# Sequence changes in a minibinder against a DUF4440 domain-containing protein

Target, a DUF4440 domain-containing protein: MRPEDEIRATVDRETRAWDTQDVELLLSVFHPDMVWVWPRTYTSIDPLDWVVKMGRFNAARWGSVYEDLFTRYELVHNRRSIAKIQVSAEGDGAMAVVDIDTLWRERATGDESNHWFGRTCKVYALVADGWKMTMHTGALRYE

Starting binder, 65 residues: MSRFEREYREALEPLFVKLRFIERMRERGELDEDDEARARFAERVIRKVVARIIRKLREEEERER

Predicted structure:
Amino acid sequence: MRPEDEIRATVDRETRAWDTQDVELLLSVFHPDMVWVWPRTYTSIDPLDWVVKMGRFNAARWGSVYEDLFTRYELVHNRRSIAKIQVSAEGDGAMAVVDIDTLWRERATGDESNHWFGRTCKVYALVADGWKMTMHTGALRYE
Amino acid sequence: MSRFEREYREALEPLFVKLRFIERMRERGELDEDDEARARFAERVIRKVVARIIRKLREEEERER
Repeated sequence: MRPEDEIRATVDRETRAWDTQDVELLLSVFHPDMVWVWPRTYTSIDPLDWVVKMGRFNAARWGSVYEDLFTRYELVHNRRSIAKIQVSAEGDGAMAVVDIDTLWRERATGDESNHWFGRTCKVYALVADGWKMTMHTGALRYE
Repeated sequence: MSRFEREYREALEPLFVKLRFIERMRERGELDEDDEARARFAERVIRKVVARIIRKLREEEERER
């Protein structure tokens, strides 16, 4: 299987984890040194405005955050489109740019303001047990 | 839009903003020793991918001359 196909499969595995609210599957995508940065708004392209919301990767803590999300919210839709995949010449680094439109409805109220919309960029490293995400930017709109 | 501009918008810019984020955190003294190691690991991977994109763009330009 070509490395680009492996990255596509890793992105698809993450998508399946979101679509089925499978916390263990979702956590399986992350490198132990994973860094998730989050722009304050989808137009906050200046990194001075970004935050590290969940802190250092920790499977138990991140898992609890995702379990809370899935308990409190119903997934309305999850549209994901891979705009770009690039693997390094060494074959052990990669990126995927994924455009997302993910809408959640709060179960208690029916509120649909929790909306992840924009271009994400995911960075991967190849380790002994496969490709793992090492850095992710939350959704941004670059226009 | 030129090929470089398209590659910039689709791939390079998202990668460069990650490098800018890391550098800004470093400049502000917001990386402890463990976070610095994570940041350097991420930077190394990002730079490998950038190098590949740039090389592919150069190769495509040469074929079209």

The site spans target strands bearing Lys84, Gln86, Met95, Cys121, Val123 and Met135. Flanking target loops supply Trp50, the basic Arg56 and the acidic Asp33, Glu90 and Asp92. The binder lays two helices across this surface.

All structures and outcomes are computed, and statements about binding express predicted interface quality without experimental support. Each mutant is made from, and compared with, the parent sequence, meaning the best design so far. Changes are always in the binder.

Mutant 1. Modeling suggests that Lys48→Leu greatly loosens binding relative to the parent sequence. Binder Lys48, in helix 2, lies against target Glu90 and forms a salt bridge with target Asp92. With leucine, the binder cannot be placed reliably. A hydrocarbon side chain is probably a poor partner for this acidic loop. Lysine is retained.

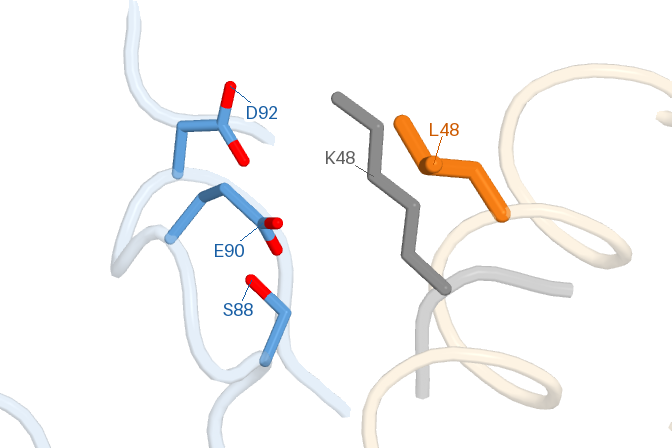
Lys48→Leu beside target Ser88, Glu90 and Asp92, with the old side chain in gray, the new one in orange and target residues in blue. Each close-up shows one of several predicted models, with close polar atoms joined by dashes; the text counts only contacts that most of the models share.

Mutant 2. Following Arg52→Gln, predicted affinity increases greatly. Both side chains reach from helix 2 to target Gln86, Ser88 and Ala89. Elsewhere, target Lys84 exchanges its salt bridge with binder Glu7 for contact with binder Tyr8, and binder Glu10 pairs with target Arg119. A shorter, uncharged polar residue may let the binder settle better. This mutant becomes the parent sequence.

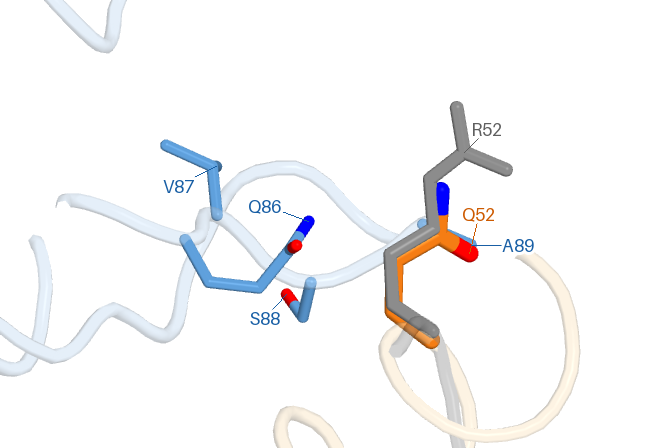
Arg52→Gln with target Gln86, Val87, Ser88 and Ala89.

Mutant 3. With Arg38→Met and Val49→Ser, the binder is predicted to bind far more loosely. In the parent sequence, binder Arg38 meets target Asp33 and Arg56, while binder Val49 rests on target Gln86, Ala94 and Met95. The mutant has no dependable docking position. Losing either the charge or the nonpolar packing could be responsible, and both changes are discarded.

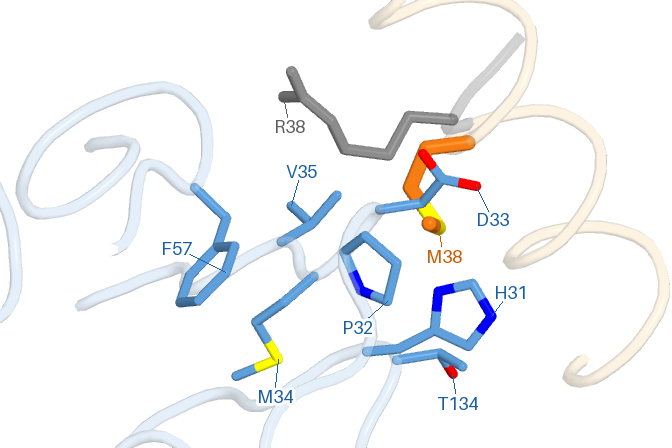
Arg38→Met, overlaid on the parent pose, near target His31, Asp33 and Val35.

Mutant 4. Carrying Gln52→Glu, the binder is expected to attach about as firmly as before. Glutamate keeps contact with target Ser88 and Ala89 but leaves Gln86. Among several shifts in helix 1, binder Glu7 regains its salt bridge to target Lys84, while binder Glu10 loses its bridge to target Arg119. These exchanges may cancel out. Glutamine stays.

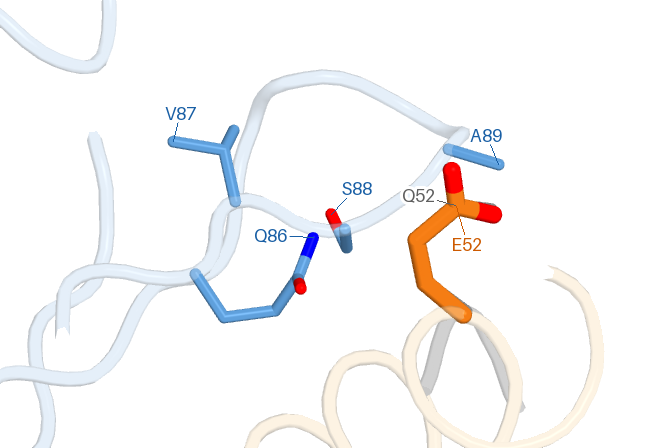
Gln52→Glu with target Gln86, Val87, Ser88 and Ala89.

Mutant 5. Lys56→Glu moves predicted binding up against the parent sequence. The lysine, late in helix 2, only grazes target Gln86, whereas glutamate forms a hydrogen bond with it. A carboxylate is a good acceptor for a glutamine amide, which plausibly outweighs a lost contact between binder Ala11 and target Met95. The change is carried forward.

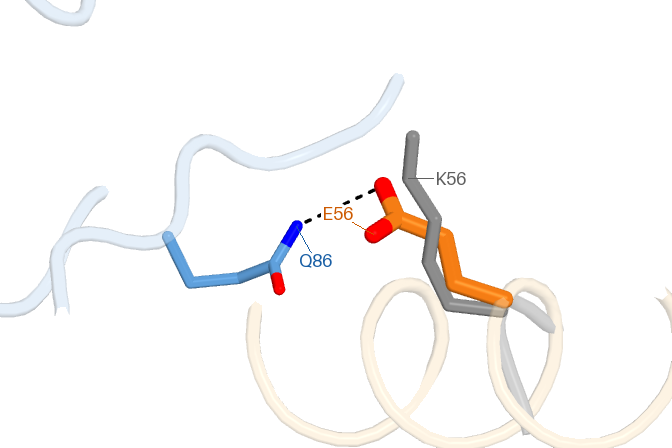
Lys56→Glu beside target Gln86.

Mutant 6. The modeled complex suggests that Lys48→Arg loosens binding sharply. Arginine preserves the contact with target Glu90 and the salt bridge to target Asp92, and even adds a bridge to Glu90, so the contacts do not explain the result. Given the outcome with leucine, the position may need the shape of lysine as well as its charge. The change is dropped.

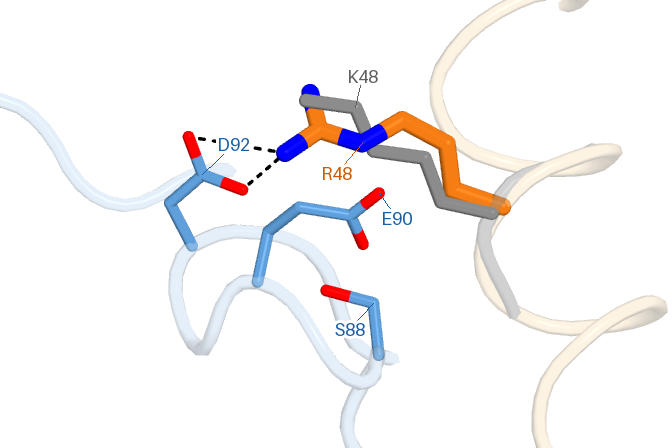
Lys48→Arg with target Ser88, Glu90 and Asp92.

Mutant 7. After Tyr8→Pro, computed affinity decreases greatly. Binder Tyr8 leans on target Lys84, but the mutant yields no trustworthy arrangement of the complex. Proline lacks a backbone amide hydrogen and may distort helix 1, besides removing the aromatic ring. The parent sequence stands.

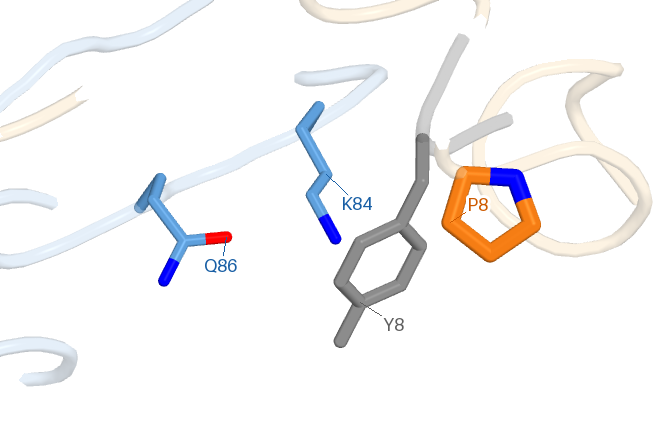
Tyr8→Pro near target Lys84 and Gln86.

Mutant 8. With Lys18→His, the binder is predicted to bind more loosely. From helix 1, the lysine touches target Cys121, Val123, Met135, His136 and Thr137, hydrogen bonding to Thr137 and the Cys121 backbone. Histidine loses target Cys121 and Val123 and bonds to the Thr137 backbone instead, while binder Tyr8 gains a hydrogen bond to target Lys84. The rigid ring may fit less well than a flexible chain, and it is not kept.

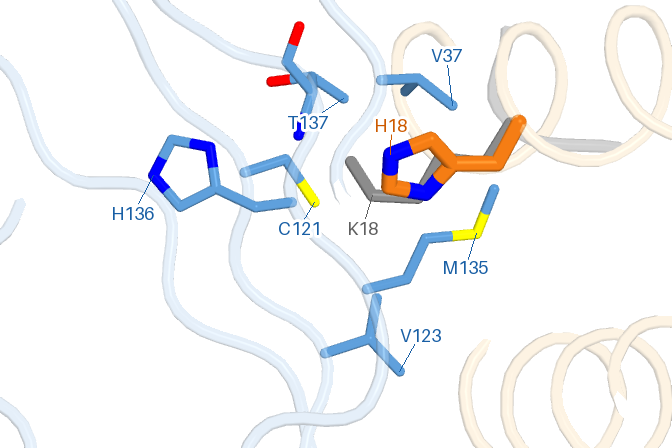
Lys18→His among target Cys121, Val123, Met135, His136 and Thr137.

Mutant 9. Carrying Val49→Leu, the binder is expected to attach much less firmly. Leucine retains the contacts with target Gln86, Ala94 and Met95 and adds Ser88, but binder Lys18 no longer packs against target Cys121. The extra bulk may wedge the binder slightly away from the strands. Valine is retained.

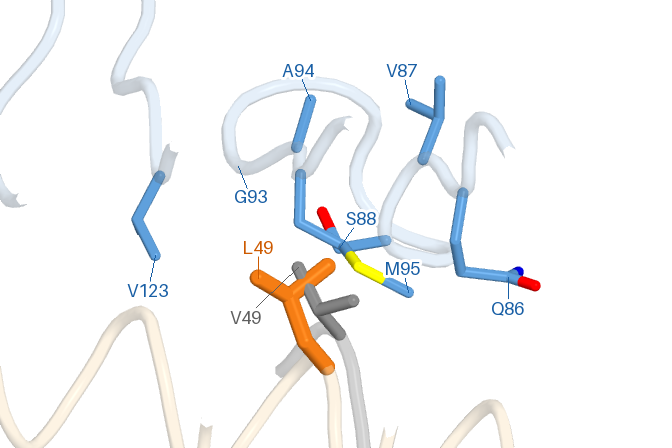
Val49→Leu with target Gln86, Ser88, Ala94 and Met95.

Mutant 10. Ala11→Val with Val49→Ile sends predicted binding far down. In the parent sequence, binder Ala11 sits against target Lys84 and binder Val49 against target Gln86, Ala94 and Met95. The mutant's placement is too uncertain to assign contacts. Both changes add bulk, so crowding is plausible, but neither can be singled out. Neither is kept.

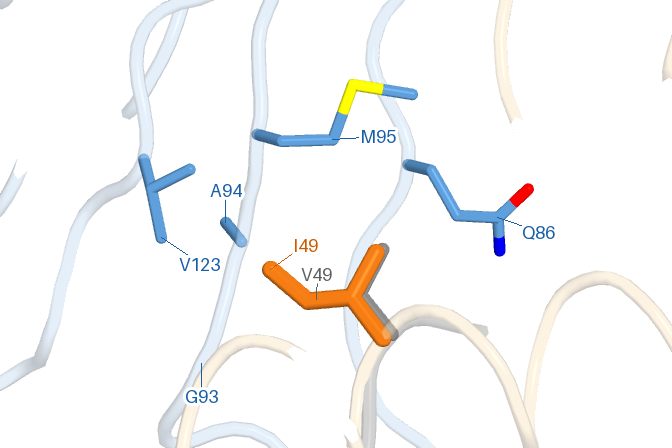
Val49→Ile with target Gln86, Ala94, Met95 and Val123.

Mutant 11. Modeling suggests that Gln52→Ile greatly loosens binding. Glutamine lies along target Gln86, Ser88 and Ala89, whereas isoleucine gives no reliable bound structure. Since glutamate is tolerated here, this fairly polar edge seems to prefer a mid-sized polar side chain to a branched hydrophobic one. The parent sequence is unchanged.

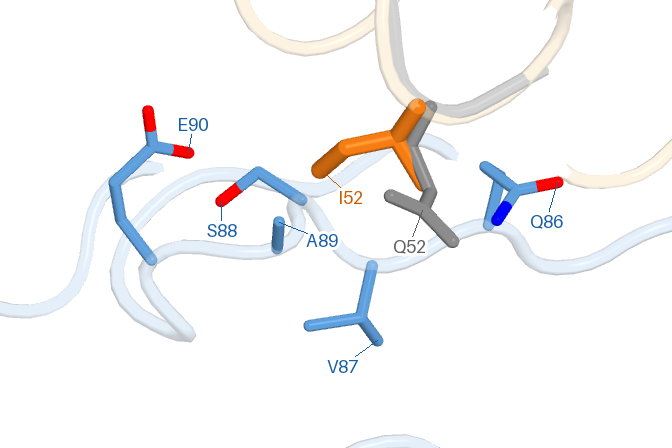
Gln52→Ile, overlaid on the parent pose, near target Gln86, Ser88, Ala89 and Glu90.

Mutant 12. Following Lys18→Leu and Gln52→Glu, predicted affinity is roughly maintained. Leucine gives up the lysine's hydrogen bonds and touches only target Met135 and Thr137, and glutamate again leaves target Gln86. Binder Phe21 gains target Met135, while binder Val17 loses target Pro47. The lysine's hydrogen bonds thus appear dispensable, perhaps offset by nonpolar packing. The pair is not adopted.

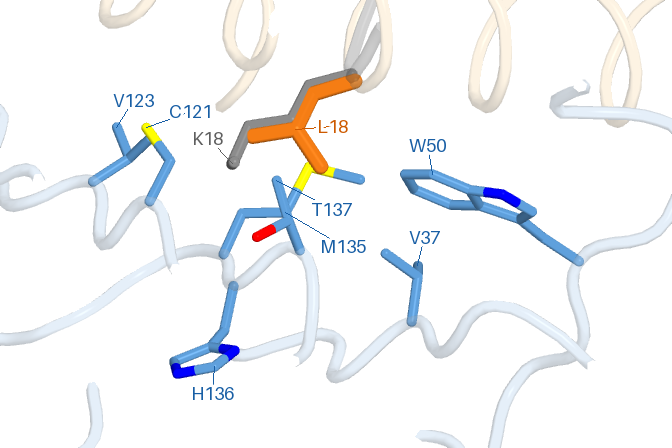
Lys18→Leu among target Val37, Cys121, Val123, Met135 and Thr137.

Mutant 13. With Lys18→Gln, the binder is predicted to bind much like the parent sequence. Glutamine keeps the hydrogen bond to the target Cys121 backbone, although its packing narrows to target Met135 and Thr137. Binder Arg20 also reaches target Pro47. Positive charge is apparently unnecessary at binder position 18, but the change is not carried forward.

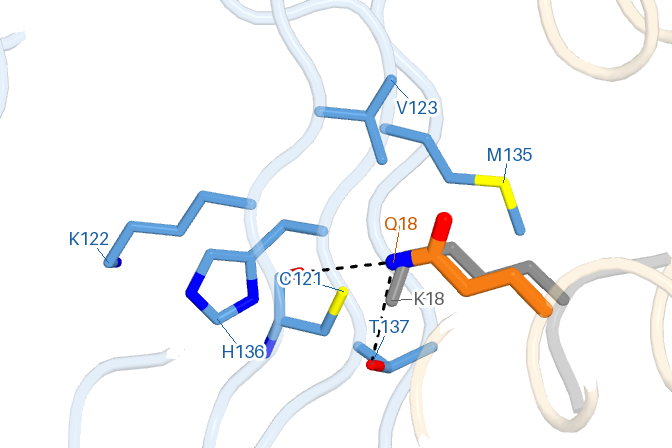
Lys18→Gln among target Cys121, Val123, Met135 and Thr137.

Mutant 14. Carrying Tyr8→His and Lys18→Leu, the binder is expected to attach more firmly. Histidine rests on target Lys84 as tyrosine does, and leucine replaces the lysine's broader network with packing against target Met135 and Thr137. Binder Ala11, Phe21 and Arg38 gain contacts with target Met95, Met135 and Val35, respectively. Leucine may suit these largely nonpolar surroundings, but neither change is tested alone, so the gain belongs to the pair. Both enter the parent sequence.

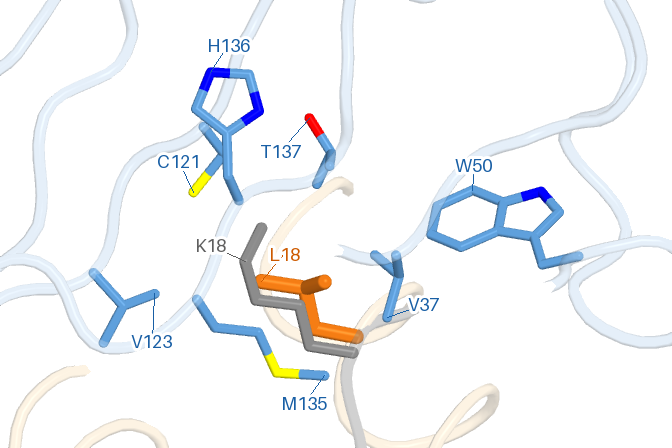
Lys18→Leu with target Trp50, Cys121, Val123, Met135 and Thr137.

Mutant 15. Met25→Lys leaves predicted binding essentially flat. The methionine, in helix 1, only brushes target Val52, and lysine makes similarly faint contact with target Trp50. The position probably contributes little to the interface. Methionine stays.

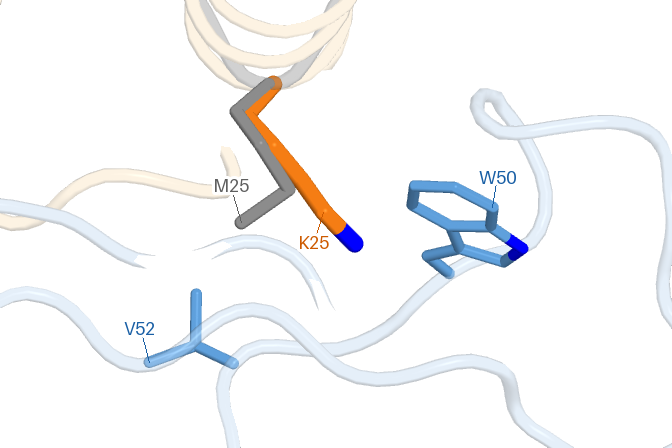
Met25→Lys near target Trp50 and Val52.

Mutant 16. The modeled complex suggests that Pro14→Lys loosens binding. The proline, in helix 1, sits on target Cys121. Lysine keeps that contact and extends to target Arg119, where like charges may repel. Binder Val49 gains target Gly93, while binder Arg38 loses target Val35. Proline is retained.

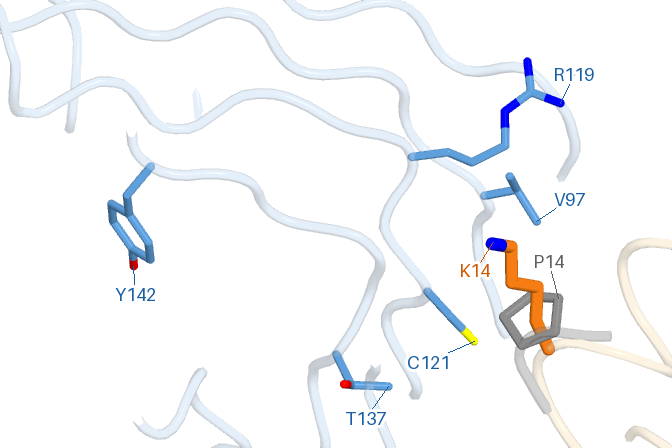
Pro14→Lys with target Val97, Arg119, Cys121 and Tyr142.

Mutant 17. After Ala37→Glu, computed affinity is about the same. Neither side chain makes a persistent target contact from this helix 2 position, which probably explains why the added charge is tolerated. The parent sequence stands.

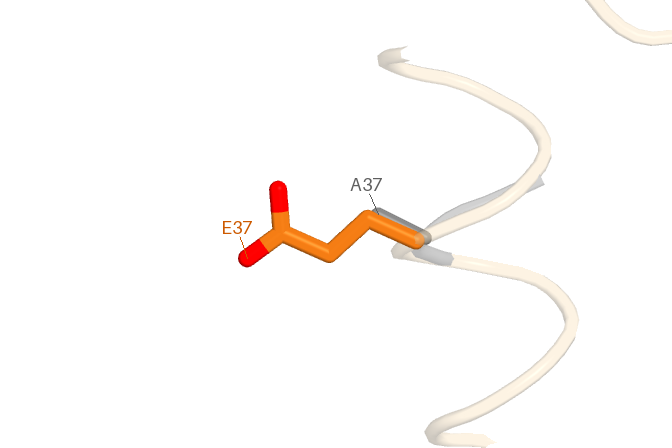
Ala37→Glu, with no target residue near enough to be drawn.

Mutant 18. With Arg38→Lys and Glu56→His, the binder is predicted to bind far more loosely. Lysine still touches target Asp33 but loses the arginine's salt bridge to it, along with the packing against target Val35 and Arg56, while remaining near the positive charge of Arg56. Histidine preserves the hydrogen bond to target Gln86, which binder Gln52 now also touches. The contacts point toward binder position 38, although the two changes are not separated. Both are discarded.

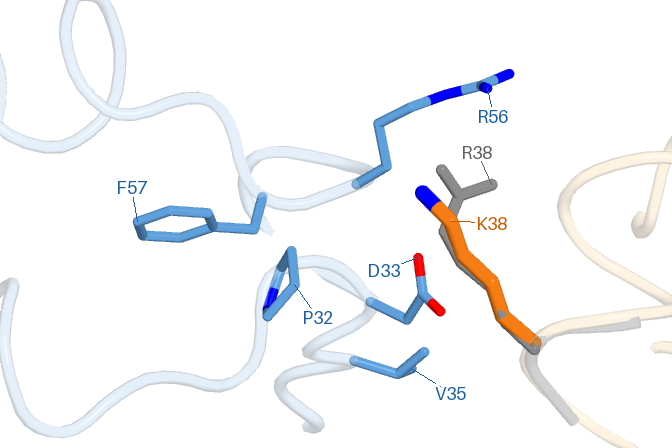
Arg38→Lys with target Asp33, Val35 and Arg56.

Mutant 19. Carrying Val17→Thr, the binder is expected to attach with about equal firmness. The valine, in helix 1, lies against target Trp50, whereas threonine meets target Pro47. Binder Phe21 loses target Met135, and binder Arg38 loses target Val35. The similar size of threonine may account for the tolerance. Valine is kept.

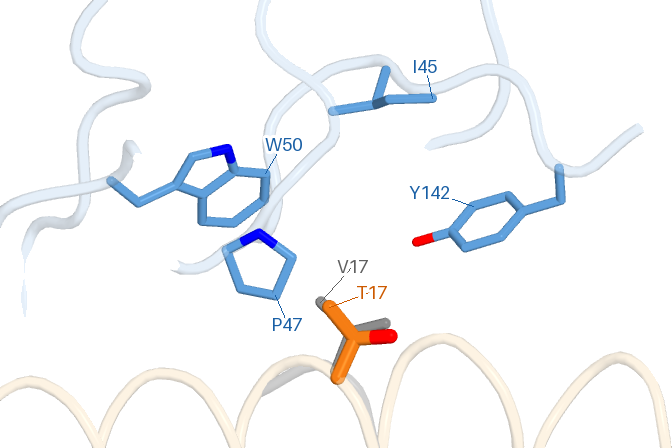
Val17→Thr near target Ile45, Pro47, Trp50 and Tyr142.

The best design is mutant 14, which carries Tyr8→His, Lys18→Leu, Arg52→Gln and Lys56→Glu. Its interface is modeled with confidence, and it is predicted to bind far better than the starting binder.

Final binder: MSRFEREHREALEPLFVLLRFIERMRERGELDEDDEARARFAERVIRKVVAQIIRELREEEERER

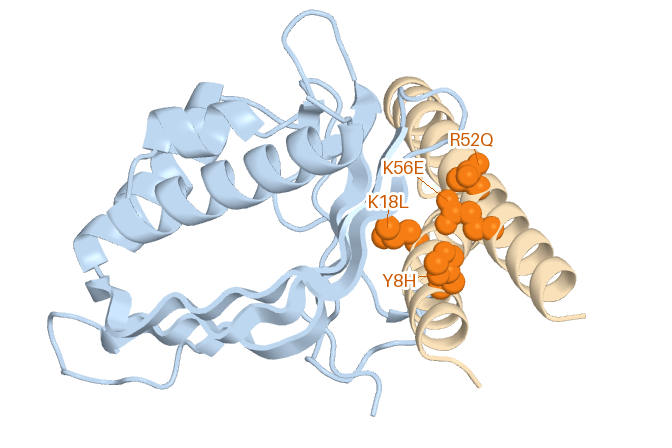
The final complex, with the target in pale blue, the binder in pale orange and side chains that differ from the start as orange spheres.

Against this target, the predictions favor a nonpolar center bordered by specific polar contacts. In the center, binder Leu15, Phe21, Ile22, Phe41, Val45 and Ile46 cover a target surface that includes Trp50, Met95, Val123, Ala125 and Met135, although none of these positions is varied. Binder position 49 does best with valine, and the larger leucine is strongly disfavored. Position 18 accepts lysine, glutamine or leucine more readily than histidine, and the best result pairs leucine there with histidine at position 8.

At the border, the predictions favor binder Lys48 against target Glu90 and Asp92, glutamine or glutamate at binder position 52, and binder Glu56 as a hydrogen bond partner for target Gln86. Binder Arg38 appears worth keeping opposite target Asp33, though that evidence comes only from double mutants. On the binder, the predictions argue against leucine or arginine at 48, arginine or isoleucine at 52, proline at 8 and lysine at 14. Positions 17, 25 and 37 each tolerate the one alternative tried.